The target was the cell division protein ZapA from Nitrososphaerota.

Target sequence: MIKEKIKVNNRSYDISLNEQTQMYAMKLRRLYQQSYSDMDSFDEVSSEISSTISNLLKHAASPEVREDDMDGVIQQILKMYEKSVKK

Starting nanobody, numbered sequentially along the chain: QVQLVESGGGSVQAGGSLRLSCVASGDLSNIYAMGWFRQAPGKEREGVAALITGDGSTYYADSVKGRFTVSLDNAKNTVYLQMNSLKPEDTALYYCAAGRVLGKLALLTVLYAYWGQGTQVTVSA

Computed backbone of the complex, before any changes:
Amino acid sequence: MIKEKIKVNNRSYDISLNEQTQMYAMKLRRLYQQSYSDMDSFDEVSSEISSTISNLLKHAASPEVREDDMDGVIQQILKMYEKSVKK
Amino acid sequence: QVQLVESGGGSVQAGGSLRLSCVASGDLSNIYAMGWFRQAPGKEREGVAALITGDGSTYYADSVKGRFTVSLDNAKNTVYLQMNSLKPEDTALYYCAAGRVLGKLALLTVLYAYWGQGTQVTVSA
């Protein structure tokens, strides 16, 4: 498990990367690749991206991530995930 | 493959205006959104404004609403960012991006695949 405190827009968030939240991060990366390779499923893939982001933030970050901070928090979580995985 | 070339950056006094342009070329058949992102020194890249190419819907960061306008010229494959009432905190390297993104997700940097080289905007107090 990886735990970090991050700061986005002068707000602090506690981030936990456990087995579950790493699965959401990995799923987000897979869906990103799929969105650019699978032309026939884009609406479904887009919907899954949205729900995966929601689950990632809900389970990995505390307190609840404000809408304005979502992009910044996601960027930090994915950086943490990439460091924890040897490509 | 998509190429994006920004232009229109420069230096301006606070309260001034600039218009950025981003010309897109290559295979645009898979592009659903185009947007403007910026990165100030020491900060993460952030979404500024984005446009959904299919229906013309636009999305803006709260910090620029009412001051910035994104628009698209389909005939020229060019997206514009009109920046009015500029503030020193708008100083940043501005990037054009394109990708397969819909809705509010269009402001999320992590979902864009194609990026321009950036054009510098500097706003003096």

All structures and outcomes here came from a structure prediction model, and none was tested experimentally.

## Step 1: Leu107 to Asn

Leu107, in the binder's CDR3, only grazed target Asp71. According to the prediction, the Asn variant bound much worse than the parent sequence, the best design so far, and it was dropped. It had no reliable placement on the target. So slight an original contact did not explain the loss.

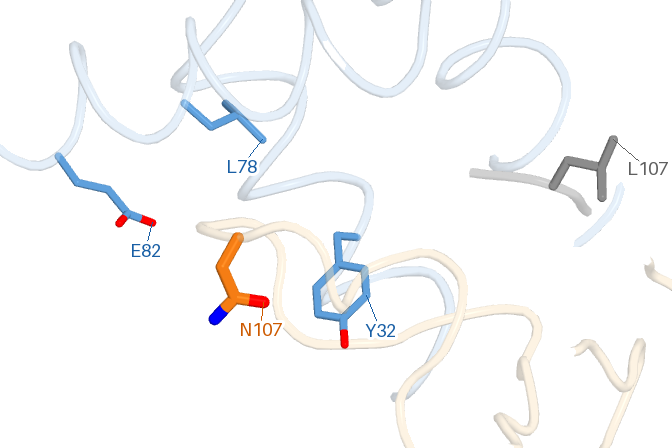
Leu107 to Asn laid onto the parent's pose near target Tyr32, Leu78 and Glu82, with the old side chain gray, the new one orange and target residues blue. Only one of the repeated predictions is pictured each time, with dashes for its possible hydrogen bonds; some don't hold up in repeat predictions, and the text doesn't count them.

## Step 2: Tyr112 to Leu

Binder Tyr112, also in CDR3, brushed target Tyr32 and Tyr36. Leu was modeled in its place and appeared to impair binding severely, so Tyr stayed. No dependable complex emerged. With so little direct contact to lose, the tyrosine may have mattered mainly for holding the loop in shape.

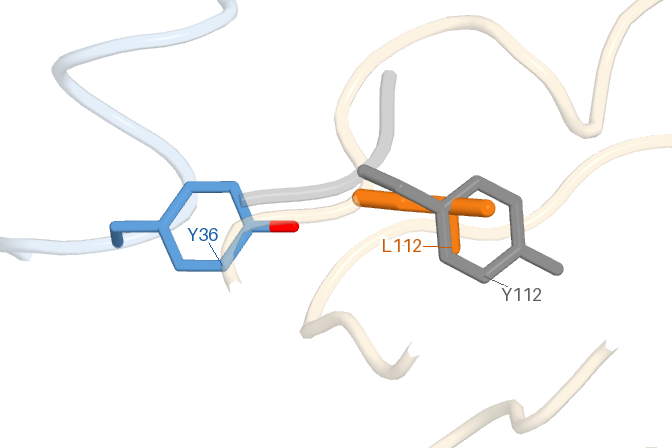
Tyr112 to Leu laid onto the parent's pose, with target Tyr36.

## Step 3: Gly99 to Asp

Gly99, at the start of the binder's CDR3, was in faint contact with target Tyr36. With Asp there, binding was predicted to be far poorer, and the substitution was discarded. The model could not settle on a pose. Glycine fits tight spaces and unusual backbone angles, and the loop may have needed either property here.

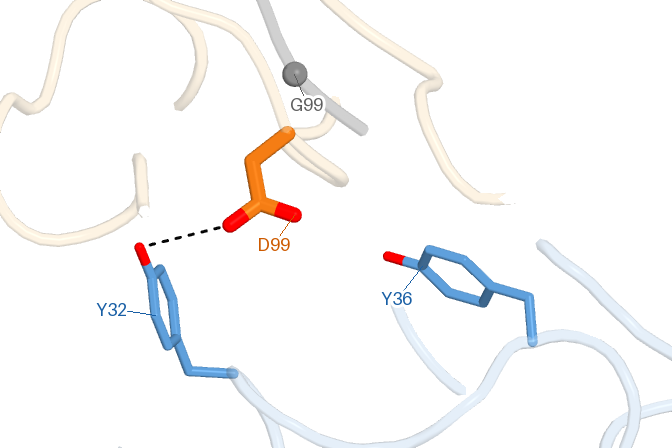
Gly99 to Asp, with target Tyr32 and Tyr36.

## Step 4: Leu108 to Phe

Binder Leu108, in CDR3, rested against target Asp71. In the Phe variant, the predicted interaction was strengthened, and this became the parent sequence. The ring kept the Asp71 contact and also reached target Ile53, Met70 and Ile74. It probably covered a hydrophobic patch between the target's helices that leucine had left unfilled.

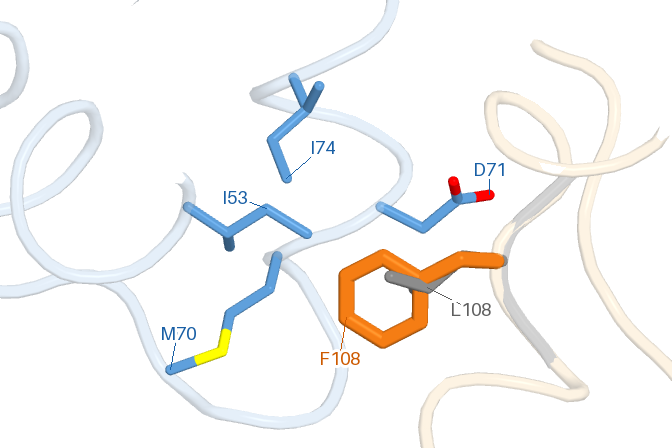
Leu108 to Phe, with target Ile53, Met70, Asp71 and Ile74.

## Step 5: Val110 to Glu

Binder Val110, in CDR3, sat against Ile74, Gln75 and Leu78 on a target helix. Once the binder acquired Glu, the complex was expected to be much less stable, so Val was retained. The variant's position on the target was uncertain. A carboxylate is costly to strip of water, and isoleucine and leucine neighbors would likely have offered little in return.

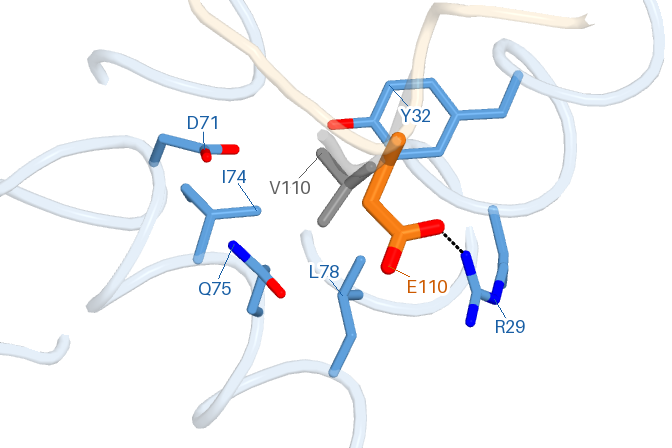
Val110 to Glu, with target residues including Ile74, Gln75 and Leu78.

## Step 6: Gly99 to His, Lys104 to Ile, Leu105 to Trp

In the parent's CDR3, Gly99 skimmed target Tyr36, Lys104 formed a salt bridge with target Glu67, and Leu105 lightly touched target Ser46, Ile49, Ser50 and Ile53. The computed result was far weaker binding, and none of the substitutions was kept. No credible pose was found. Loss of the salt bridge or crowding at position 99 or 105 could have been responsible, but their effects could not be separated.

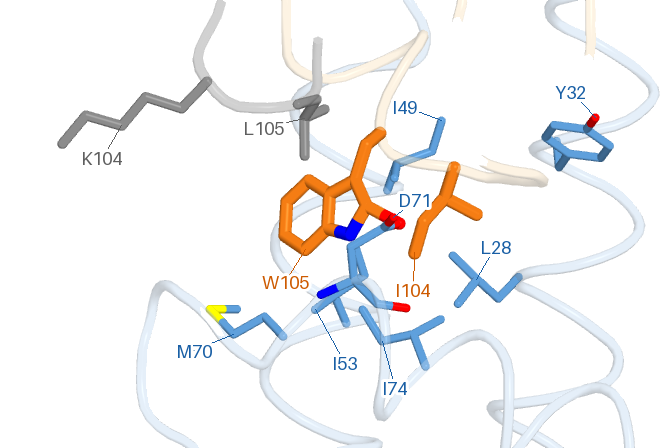
Leu105 to Trp and Lys104 to Ile, with target residues including Ile49, Ile53 and Met70.

## Step 7: Ala113 to Val

Binder Ala113, late in CDR3, lay against target Tyr36 and hydrogen-bonded to it through its own backbone. The Val variant was predicted to bind much worse than the parent sequence and was set aside. The binder shifted, leaving Val113 without a steady target contact. A branched side chain was probably too bulky for the close approach that the backbone bond required.

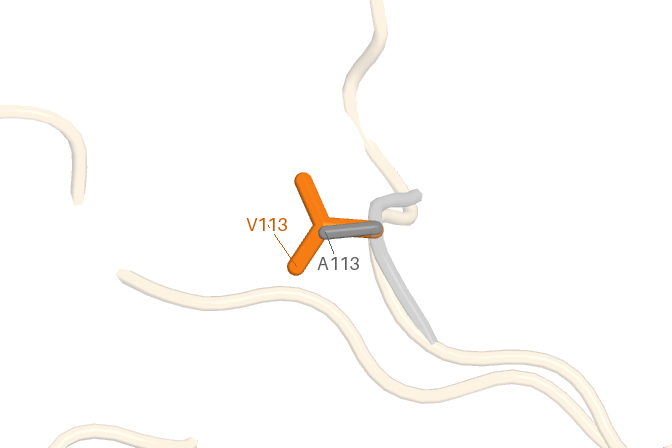
Ala113 to Val, with the old binder laid onto the new pose and no target residue near enough to draw.

## Step 8: Tyr32 to Leu

The binder's own Tyr32, in CDR1, leaned on target Phe42. Modeling Leu there appeared to enhance binding, and the substitution was carried forward. Leu32 still met Phe42. Elsewhere, hydrogen bonds formed from binder framework Glu44 to target Gln76 and from the binder's Val110 backbone to target Asp71. The smaller side chain may have let the nanobody settle more favorably while preserving the hydrophobic contact.

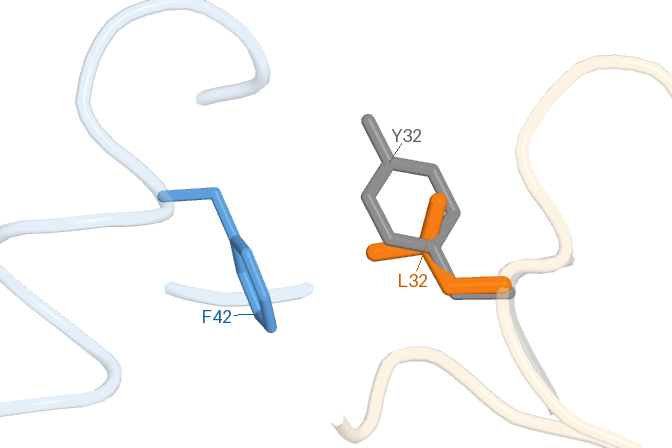
Binder Tyr32 to Leu, with target Phe42.

## Step 9: Phe108 to His, Tyr112 to Trp, Ala113 to Tyr

Binder Phe108 covered target Ile53, Met70, Asp71 and Ile74. Binder Tyr112 grazed target Tyr32 and Tyr36, while Ala113 held Tyr36 by packing and a backbone hydrogen bond. With these substitutions, binding was likely to be far poorer in the model, and the parent sequence stood. No trustworthy pose remained. Crowding at 113 would fit step 7, though the more polar His108 or larger Trp112 could also have contributed.

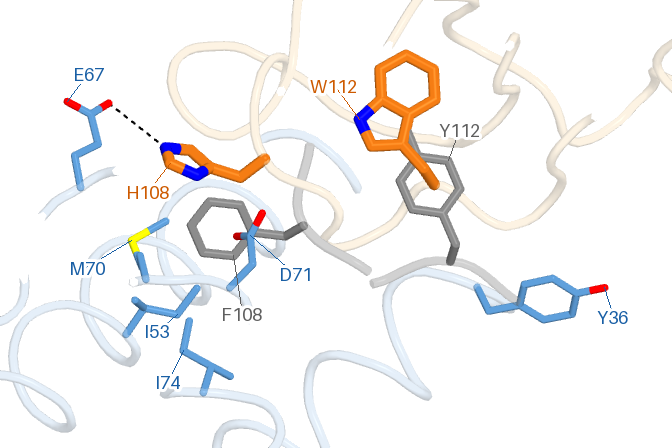
Phe108 to His and Tyr112 to Trp, with target residues including Tyr36, Ile53, Met70 and Ile74.

## Step 10: Phe108 to His, Leu111 to Phe, Tyr112 to Gly

Binder Phe108 occupied the patch around target Met70, and Tyr112 lay at the edge of target Tyr32 and Tyr36. Binder Leu111, also in CDR3, contacted target Ile49 and made a backbone hydrogen bond to Tyr36. In this variant, the predicted interaction was greatly weakened, and nothing was carried forward. The binder could not be placed with confidence. Gly112 may have loosened the loop, but the substitutions at 108 and 111 were also possible causes.

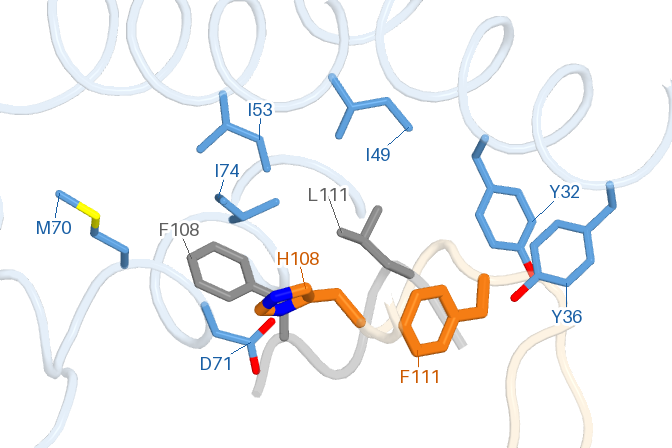
Phe108 to His and Leu111 to Phe laid onto the parent's pose, with target residues including Tyr36, Ile49 and Met70.

## Step 11: Arg100 to Tyr, Leu111 to Trp, Ala113 to Ile

Binder Arg100, in CDR3, hydrogen-bonded to the backbone of target Ser35 and lay along target Tyr36, Met39 and Phe42. Its backbone bonded to Tyr36, as did those of binder Leu111 and Ala113, and Leu111 also met target Ile49. With all three replaced, the complex was expected to be much less stable, and the variant was dropped. Its pose was unresolved. Together, the bulky replacements may have disrupted the hydrogen bonds around Tyr36.

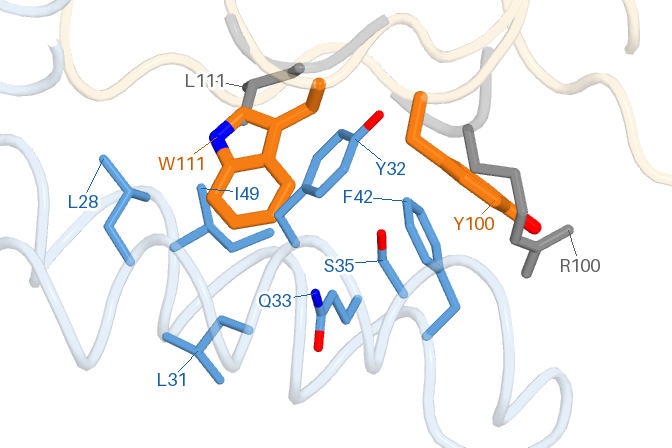
Arg100 to Tyr and Leu111 to Trp laid onto the parent's pose, with target residues including Ser35, Phe42 and Ile49.

## Step 12: Thr109 to Ile

Binder Thr109, in CDR3, hydrogen-bonded to target Asp71 and Gln75, and also engaged Asp71 through packing and its backbone. The computation gave far weaker binding for Ile, so Thr remained. No convincing complex formed. Isoleucine is branched like threonine but has no hydroxyl, which suggested that this polar spot needed the side-chain hydrogen bonds.

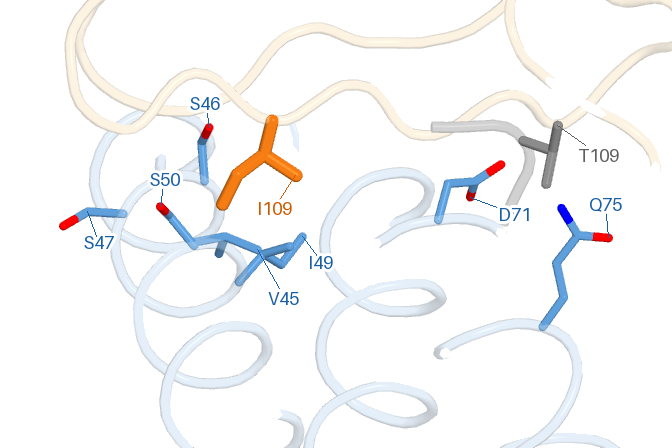
Thr109 to Ile laid onto the parent's pose, with target residues including Asp71 and Gln75.

## Step 13: Asn30 to Arg, Phe108 to Leu, Ala113 to Phe

Binder Asn30, in CDR1, rested on target Met39, Phe108 filled the patch around target Met70, and Ala113 sat against target Tyr36. According to the prediction, the variant bound much worse than the parent sequence, which was kept. The model gave no firm pose. Leu108 undid step 4 but had supported a pose in the starting design, so bulk at 113 was a likelier cause. The effect of Arg30 was unknown.

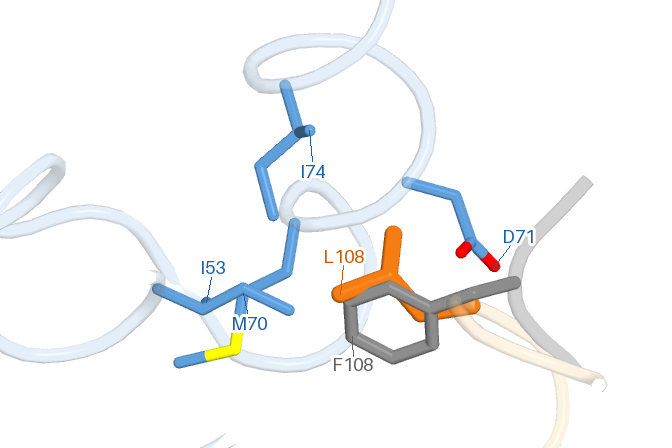
Phe108 to Leu, with target Ile53, Met70, Asp71 and Ile74.

## Step 14: Leu102 to Arg, Leu107 to Asn, Phe108 to Tyr

In the binder's CDR3, Leu102 lay on target Phe42, Leu107 grazed target Asp71, and Phe108 covered target Ile53, Met70, Asp71 and Ile74. Modeled together, the substitutions appeared to enhance binding, and all three entered the parent sequence.

Arg102 kept the Phe42 contact and added a salt bridge to target Asp43. Tyr108 covered the same residues as Phe had, and Asn107 still only brushed Asp71. Binder Asn30 traded its contact with target Met39 for a hydrogen bond to the Tyr36 backbone, and binder Leu105 settled onto target Ser46 and Ile49. At target Asp71, the Thr109 packing and the Val110 backbone bond were lost.

Arginine plausibly suited a hydrophobic ring beside an acid, having a long aliphatic stem and a charged tip, but no variant isolated its effect. The contacts did not explain why Asn107 was tolerated here after faring so poorly in step 1.

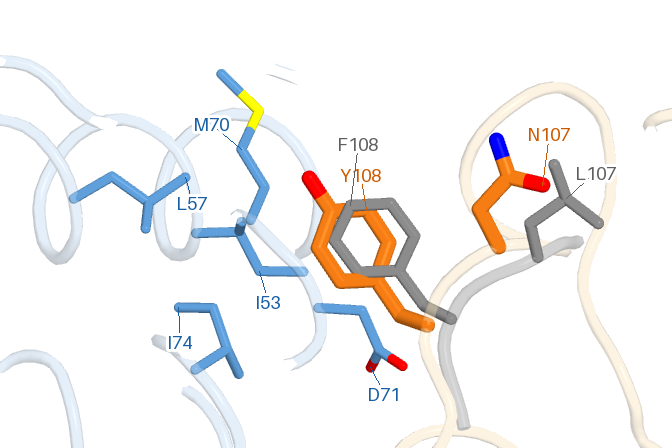
Phe108 to Tyr and Leu107 to Asn, with target Ile53, Leu57, Met70, Asp71 and Ile74.

## Step 15: Arg100 to Trp

Binder Arg100 still hydrogen-bonded to target Ser35 and Tyr36 and stretched across Tyr36, Met39 and Phe42. With Trp in its place, predicted binding was far poorer, and Arg was retained. No pose was well supported. A rigid ring probably could not both follow that surface and reach the Ser35 backbone, which would also fit the Tyr substitution in step 11.

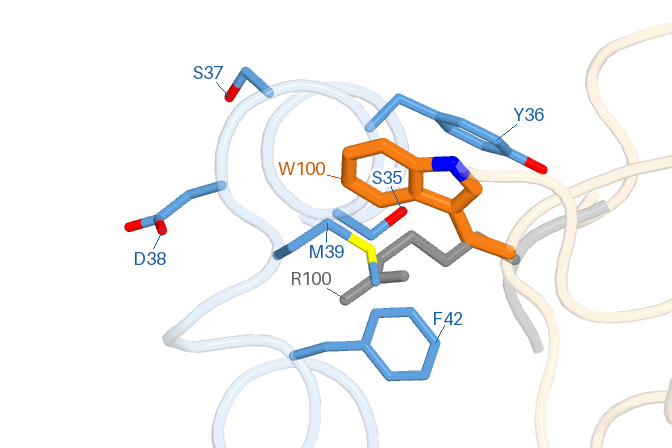
Arg100 to Trp, with target residues including Ser35, Tyr36, Met39 and Phe42.

## Step 16: Tyr112 to Met

Binder Tyr112 remained in marginal contact with target Tyr32 and Tyr36. In the Met variant, the modeled interaction was greatly weakened, and the substitution was not kept. Met112 brushed only Tyr36. Binder Asn30 gave up its bond to the Tyr36 backbone and returned to target Met39, while binder Leu105 lost its packing on target Ser46. These distant changes again suggested that the tyrosine helped position the binding loops.

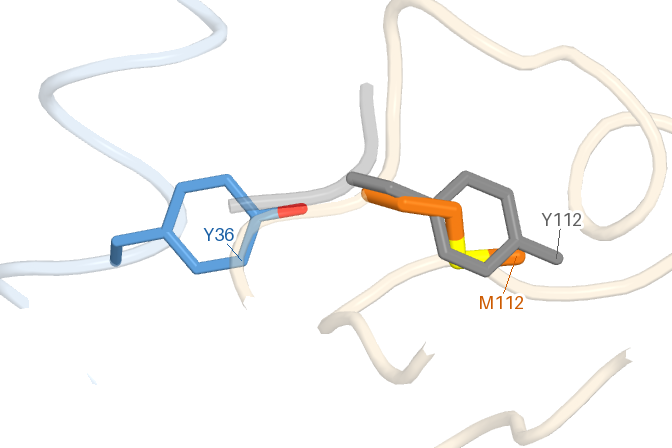
Tyr112 to Met, with target Tyr36.

## Step 17: Tyr112 to Lys

Binder Tyr112, with its light contacts to target Tyr32 and Tyr36, was replaced by Lys. The complex was then expected to be much less stable, and the parent sequence was unchanged. The model found no secure placement. A flexible, charged chain presumably could not supply the support that the tyrosine ring had given.

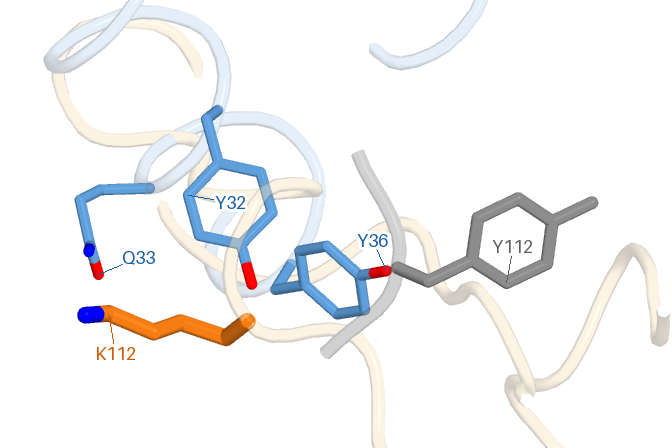
Tyr112 to Lys laid onto the parent's pose, with target Tyr32, Gln33 and Tyr36.

## The final design and what the predictions favored

The best design came from step 14 and differed from the start by Tyr32 to Leu, Leu102 to Arg, Leu107 to Asn and Leu108 to Tyr. It was predicted to bind far better than the starting nanobody, with a confidently modeled interface.

Final sequence: QVQLVESGGGSVQAGGSLRLSCVASGDLSNILAMGWFRQAPGKEREGVAALITGDGSTYYADSVKGRFTVSLDNAKNTVYLQMNSLKPEDTALYYCAAGRVRGKLANYTVLYAYWGQGTQVTVSA

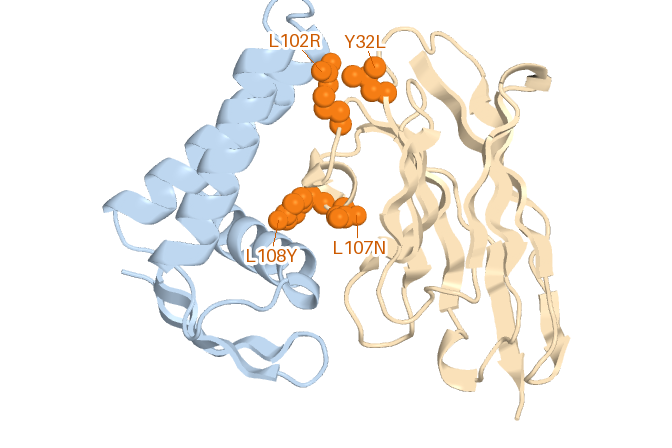
The whole final complex, with the target pale blue, the binder pale orange and side chains that differ from the start as orange spheres.

The predictions favored a binder whose CDR3 carried most of the interface, laying nonpolar side chains against the target's helices. This meant Phe or Tyr at binder position 108 for target Ile53, Met70 and Ile74, Val110 for target Ile74 and Leu78, and leucines at 105 and 111 near target Ile49. In CDR1, Leu was preferred to Tyr at position 32, against target Phe42.

Polar contacts surrounded this packing. Binder Thr109 bonded to target Asp71 and Gln75, Arg100 reached the target's Ser35 backbone, and the backbones of binder residues 100, 111 and 113 held target Tyr36. Binder Arg102 and Lys104 paired with target Asp43 and Glu67, and framework Glu44 and Arg45 bonded to target Gln76 and Gln75, though none of these four was tested alone.

The predictions argued against enlarging binder Gly99 or Ala113, putting an acid at 110, removing the hydroxyl at 109 or placing an aromatic ring at 100. They also favored keeping Tyr112: it hardly touched the target, yet every variant that replaced it was predicted to bind far worse.